User: Which surface of the target does this nanobody cover? The target is the C-terminal region of a transcriptional regulatory protein from Bacillota.

Target: MTFKEYDLLLFFVHNKEQALSRKIILDGVWGYDYYGDLRTVDTHVKRLRQKLSKMGEQIKTVRGLGYRFEVKK

Starting nanobody: QVQLVESGGGLVQPGGSLRLSCAASGSFTFEFRAGWYRQAPGEQRESVASMRFRGPIKYADSVKGRFTISRDNAKNTVALQMNSLKPEDTAVYYCHALGYTDGWIEEYWGQGTQVTVSS

This is the structural model for those sequences.
């Protein structure tokens, strides 16, 4: 797992249960002044899901918006 | 089955100290977030102290300089050292944590421990 992938996981966990847009995720993980493509978020989520197994299933796609990290209580 | 169990509460005089401890049973590990909340009668539950993995430790303004949160990874516990206690610190104190259980990230609350500061 790369540092960026781990930072992405931490961002999801700290913002659990919130539907987060790709833009919000990009800003929060890559920084507000990062000018990369929003698809960068999708690529990293794909890599993270593949590496995490069970925890990867907790990253839910929110169609038309982005992603939400879901935890059980 | 995972449980968070608080200990160390009790009755203490103003100016005294207590050390609260939170232990996890089962397969839970304190990895992402751990903290202490308190609730006095008739009031809303409030955050007292929290720590995040790779983040700053945060304290409520009312307890800064008096309370210290810490984690012992070897014992799988989180503690709250409470010094210079005041009557307004009287409350039920709850452990709260977000961590790993069997490959899942899960969130738990303890049952609470009473802290009473009175002469």
């Amino acid at each position: 797992m790369t540092f960026k992938e781990y930072d992405l996981l931490l961002f999801f966990v700290h913002n659990k249960e919130q539907a987060l847009s790709r833009k919000i995720i990009l800003d929060g993980v890559w920084g507000y002044d990062y000018y990369g493509d929003l698809r960068t978020v999708d690529t990293h989520v794909k890599r993270l899901r593949q590496k995490l197994s069970k925890m990867g299933e907790q990253i839910k796609t929110v169609r038309g918006l982005g992603y939400r990290f879901e935890v059980k209580k | 089955q995972v449980q968070l169990v608080e200990s160390g509460g009790g009755l203490v005089q103003p100016g005294g100290s207590l050390r609260l401890s939170c232990a996890a049973s089962g397969s839970f590990t304190f990895e992402f977030r751990a903290g202490w909340y308190r609730q006095a009668p008739g009031e809303q539950r409030e955050s007292v102290a929290s720590m995040r993995f790779r983040g700053p430790i945060k304290y409520a303004d009312s307890v800064k300089g008096r309370f210290t949160i810490s984690r012992d990874n070897a014992k799988n516990t989180v503690a709250l050292q409470m010094n210079s206690l005041k009557p307004e610190d009287t409350a039920v104190y709850y452990c709260h944590a977000l961590g790993y259980t069997d490959g899942w990230i899960e969130e738990y609350w303890g049952q609470g421990t009473q802290v009473t500061v009175s002469s």

Expert: It covers a helical face bearing Y6, L10, V13 and H14, the loop residue K16, a second helical patch from K54 to Q58, and the stretch from F69 to the C-terminus. Numbering runs sequentially along each chain, with no antibody scheme. All structures and outcomes here are computed predictions, and none rests on a binding measurement.

User: The first candidate is R54W in CDR2, where the arginine lies against target Y6. What happens?

Expert: It underperforms the starting design in silico. No reliable pose emerges, so there are no new contacts to read. A rigid indole may fit poorly where a flexible arginine sits.

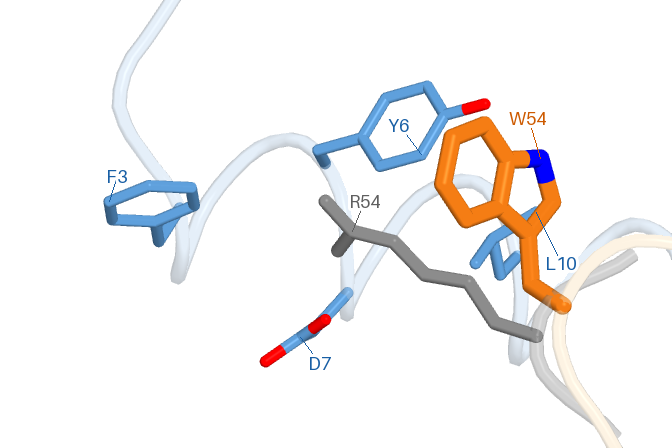
R54W laid onto the earlier pose near target Y6, D7 and L10, with the old side chain gray, the new one orange and target residues blue. Each close-up shows one of several predicted models, with close polar atoms joined by dashes; a bond that most other predictions lack is treated as absent in the text.

User: What about F32K in CDR1? The phenylalanine rests on target L10 and V13.

Expert: That is a predicted loss, and the complex cannot be placed with confidence. Putting a charge against two greasy side chains is probably costly.

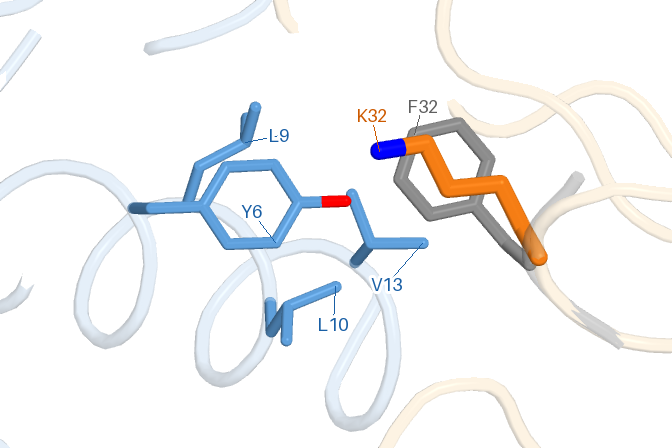
F32K laid onto the earlier pose beside target Y6, L10 and V13.

User: In CDR3, I105 contacts target V13, M55 and F69, and its backbone hydrogen-bonds to Q58. How does I105W do?

Expert: Predicted affinity falls, and the binding mode becomes uncertain. Tryptophan is hydrophobic too, but its shape may not suit this recess.

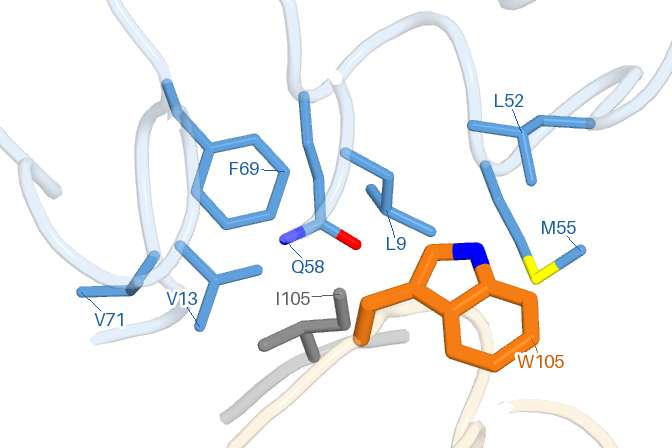
I105W among target V13, M55, Q58 and F69.

User: And L98W/I105W? Binder L98 touches target V13, K16 and V71, next to the patch under I105.

Expert: This also underperforms in silico, without a dependable pose. I105W is unfavorable by itself, so all we learn about L98W is that it brings no rescue.

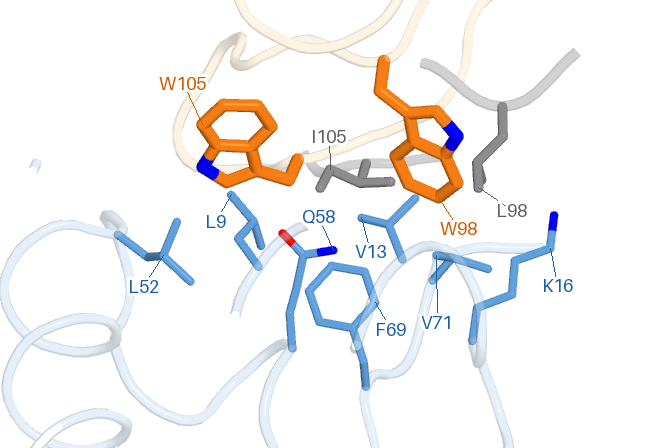
L98W/I105W near target V13, K16, F69 and V71.

User: Next is R52F/D102E. Binder R52 leans on target H14, and D102 makes a backbone hydrogen bond with target K54.

Expert: The pair gives a predicted loss and no trustworthy arrangement. One change swaps a charge for a ring and the other lengthens an acid, and either could be responsible.

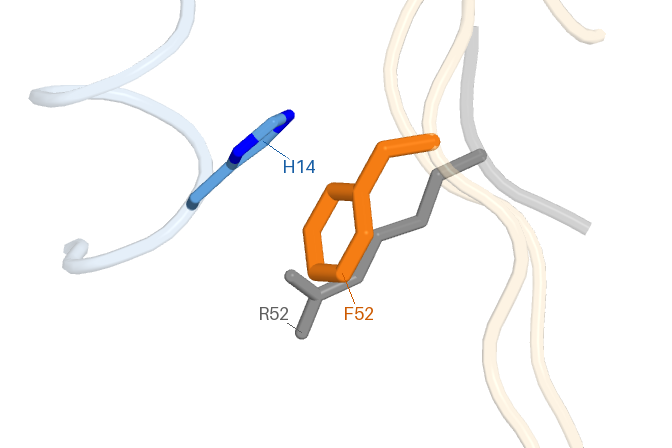
R52F beside target H14.

User: How about G103D/I105L? The glycine only grazes target K54 and M55, while I105 sits on V13, M55 and F69.

Expert: Predicted affinity drops, and again the pose is unresolved. The loop might need glycine's flexibility or isoleucine's shape, but this candidate cannot separate them.

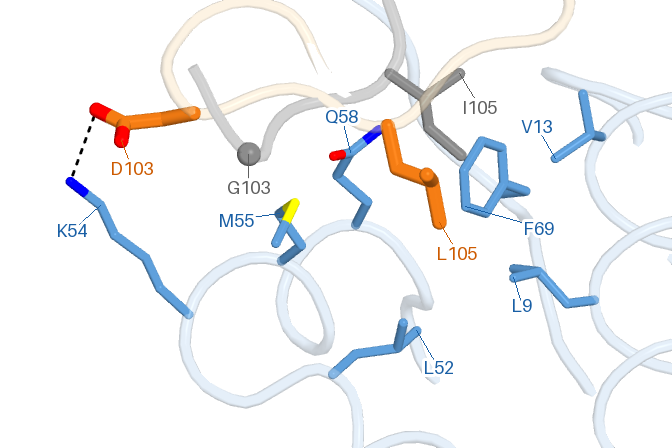
G103D/I105L near target V13, K54, M55 and F69.

User: Binder E106 just brushes target K72. What does E106Y do?

Expert: It outperforms the starting design by a wide margin in silico and becomes the running best. The tyrosine lies against target K72 and K73, and binder I105 gains a backbone-to-backbone hydrogen bond with K72, although binder L98 loses touch with V13. Lysines have long hydrocarbon stems, and a ring resting on them plausibly steadies CDR3 along the target's tail.

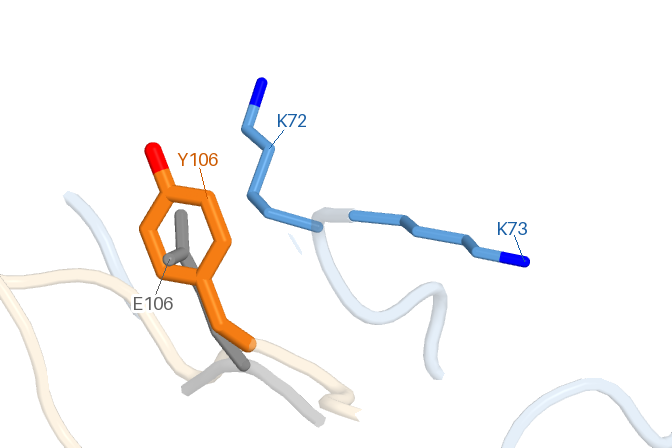
E106Y with target K72 and K73.

User: On that background, binder F53 contacts target Y6 and L10. What comes of F53L?

Expert: A predicted gain, so this is the new running best. Leucine gives up Y6, keeps L10, and makes a backbone hydrogen bond with target H14. The smaller side chain may let CDR2 settle more comfortably against the helix.

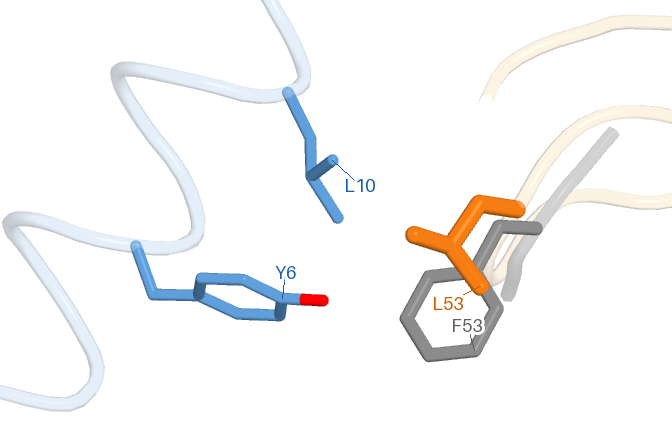
F53L next to target Y6 and L10.

User: Binder R54 now touches target Y6 and L10 and forms a salt bridge with D7. And R54H?

Expert: Predicted affinity is essentially unchanged, and the running best keeps its arginine. Histidine preserves the contacts with Y6 and L10 and trades the salt bridge for a hydrogen bond to Y6. The two interactions may be worth about the same, which suggests the bridge is dispensable.

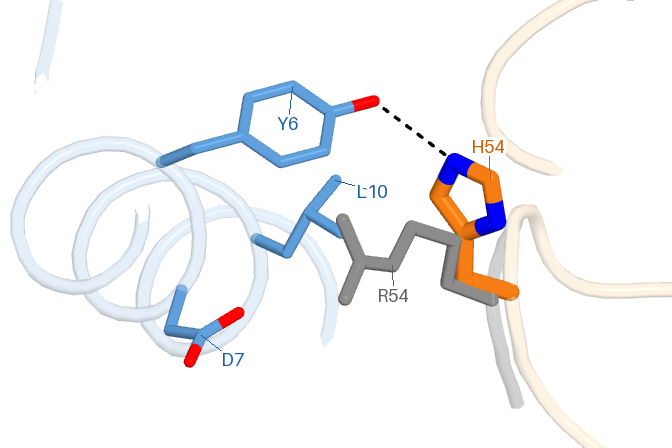
R54H near target Y6, D7 and L10.

User: Then comes G55R/Y100L. Binder G55 has no lasting contact with the target, and Y100 rests on target M55.

Expert: Predicted affinity rises, and both changes enter the running best. The new arginine reaches target H14, and leucine maintains the contact with target M55, while a backbone hydrogen bond between binder G103 and that methionine disappears. Extra coverage of H14 could explain the gain, as could a better aliphatic fit on the methionine. Neither change is tested alone.

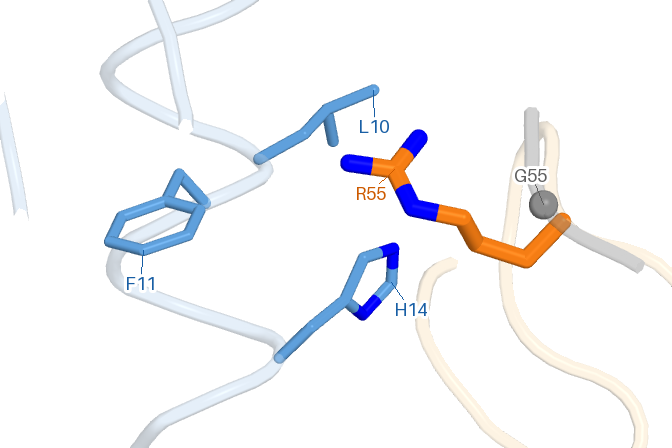
G55R near target L10, F11 and H14.

User: What about L53V/L98V? Binder L53 touches target L10 and has the backbone bond to H14, and L98 touches K16.

Expert: The pair outperforms the running best in silico and takes its place. Both valines keep the same partners, and binder I105 loses contact with target V13. The contacts do not explain the gain, and it cannot be assigned to either valine.

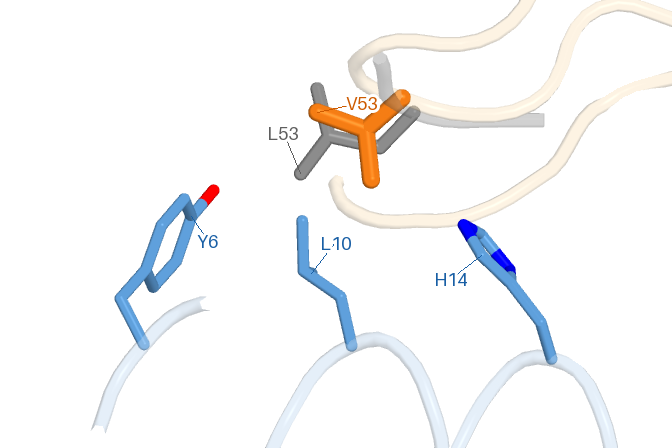
L53V beside target Y6, L10 and H14.

User: Now R54Q/I105L. Binder R54 lies on target Y6 and L10. I105 contacts target M55 and F69, with backbone bonds to Q58 and K72.

Expert: This is a predicted loss, so neither change stays. Glutamine keeps the arginine's partners. Leucine retains those of isoleucine and adds target V13 and V71, while binder F32 reaches target M55. A broader set of contacts evidently need not mean a better fit.

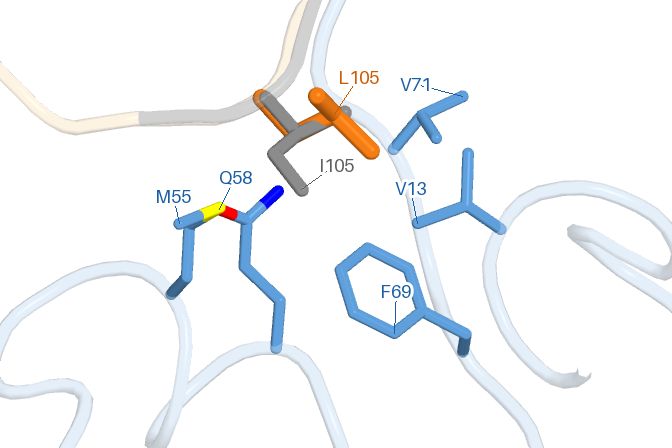
I105L among target V13, M55, Q58, F69 and V71.

User: How does V53F/W104S fare? Binder V53 touches target L10 and bonds to H14 through its backbone, and W104 spans target K54, E57, Q58 and K72.

Expert: Predicted affinity falls steeply. Phenylalanine keeps the valine's contacts and adds Y6, but serine holds only K72, with a hydrogen bond. Binder L100 leaves target M55, binder E107 stops resting on K73, and binder R33 comes close to the like-charged target K16. Losing tryptophan's broad surface is a likely cause, though phenylalanine at 53 already trails leucine and may share the blame.

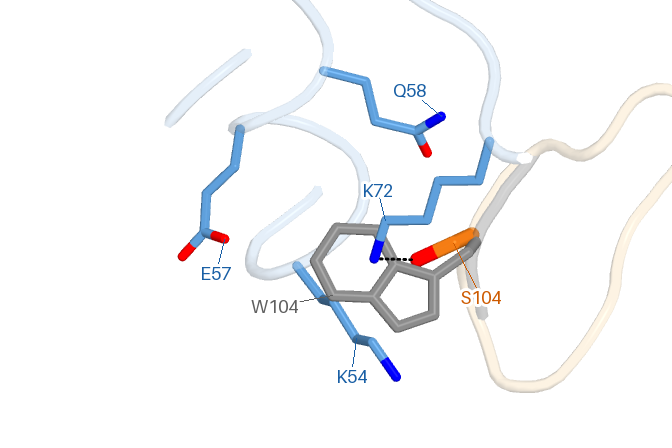
W104S with target K54, E57, Q58 and K72.

User: And V98L/Y106E? Binder V98 contacts target K16, and Y106 lies along K72 and K73.

Expert: A large predicted loss. Leucine adds target V13, but glutamate touches only K72, and binder E107 loses both its packing and its salt bridge with K73. The looser hold on the tail seems the likelier cause, though two changes are involved.

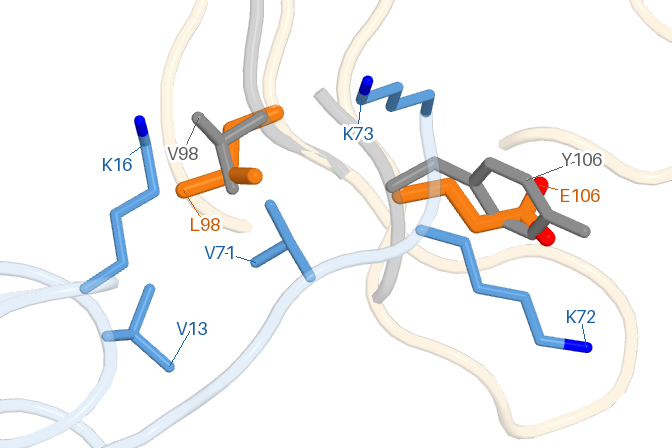
V98L/Y106E near target V13, K16, K72 and K73.

User: What happens with F32L/V53H? Binder F32 covers target L10 and V13, and V53 has its L10 contact and backbone bond to H14.

Expert: It underperforms the running best in silico. Leucine loses V13 and only skims L10 and H14. Histidine keeps the valine's contacts and also touches and hydrogen-bonds to Y6, while binder R33 again nears target K16. Thinner hydrophobic cover may be the cost, but the histidine could contribute too.

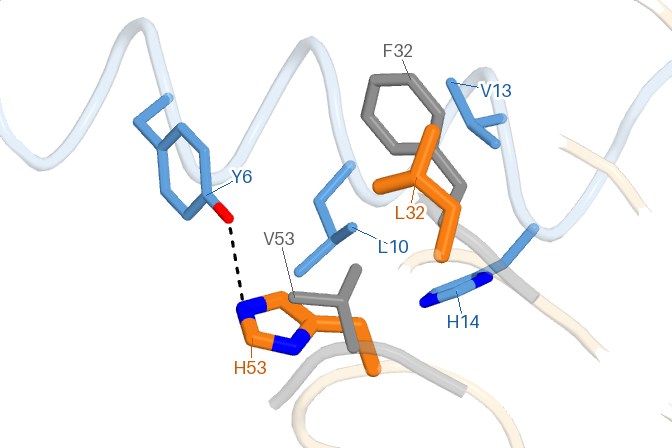
F32L/V53H with target Y6, L10, V13 and H14.

User: Take I105L alone, where the isoleucine contacts target M55 and F69 and has backbone bonds to Q58 and K72.

Expert: Predicted affinity falls. As before, leucine keeps those interactions and adds V13 and V71, and binder F32 meets target M55. This change suffices for a loss, so R54Q need not be at fault in the earlier pair. The contacts offer no explanation, but isoleucine's branching next to the backbone may favor the extended shape that pairs with K72.

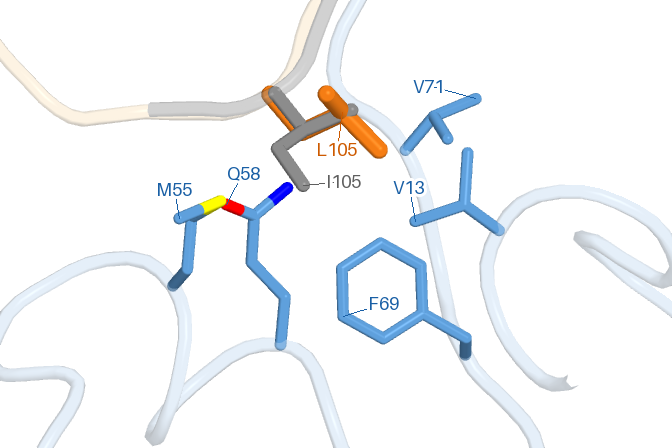
I105L surrounded by target V13, M55, Q58, F69 and V71.

User: And Y106E alone, replacing the ring that lies on target K72 and K73?

Expert: It underperforms heavily in silico. Glutamate contacts only K72, and binder E107 no longer rests on K73, although binder I105 regains target V13. The large predicted loss therefore does not require V98L. An acid looks like a natural partner for lysines, yet this position appears to profit more from a broad ring.

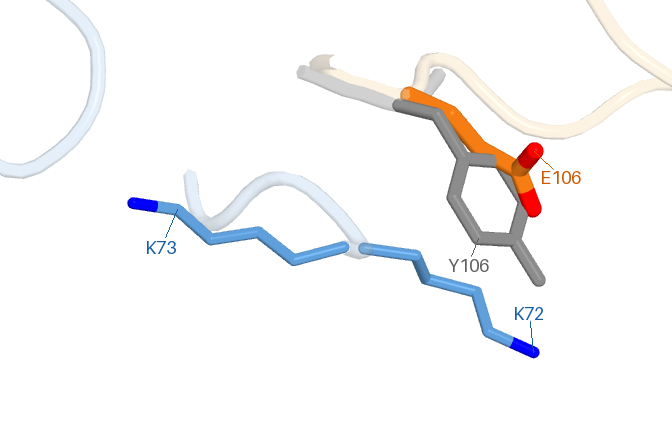
Y106E beside target K72 and K73.

User: Which design is best overall, and what does this target want from a binder?

Expert: The best carries F53V/G55R/L98V/Y100L/E106Y. It far outperforms the start in silico, and its interface is predicted with confidence.

Final nanobody: QVQLVESGGGLVQPGGSLRLSCAASGSFTFEFRAGWYRQAPGEQRESVASMRVRRPIKYADSVKGRFTISRDNAKNTVALQMNSLKPEDTAVYYCHAVGLTDGWIYEYWGQGTQVTVSS

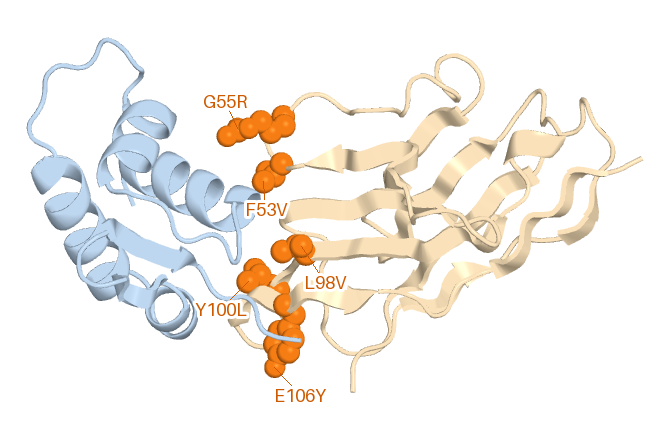
The whole final complex, with the target pale blue, the binder pale orange and side chains that differ from the start as orange spheres.

The predictions favor a CDR3 that follows the target's tail. The clearest preferences are tyrosine at binder 106, against target K72 and K73, and isoleucine at 105, against target M55 and F69. Beside them, binder E107 forms salt bridges with target K16 and K73, and W104 spreads across target K54, E57, Q58 and K72.

On the helical face, they favor keeping phenylalanine at binder 32 over target L10 and V13, with a modest aliphatic residue at 53. Binder 54 accepts arginine or histidine. Binder R55, V98 and L100 contact target H14, K16 and M55 respectively, but their support comes only from paired changes.

The predictions disfavor glutamate at binder 106, leucine or tryptophan at 105, lysine at 32 and tryptophan at 54. Shrinking W104 or F32 also looks risky, though each is made smaller and nonpolar or polar only alongside another change in the W104S and F32L candidates. Throughout, side-chain shape seems a better guide than added bulk or extra contacts.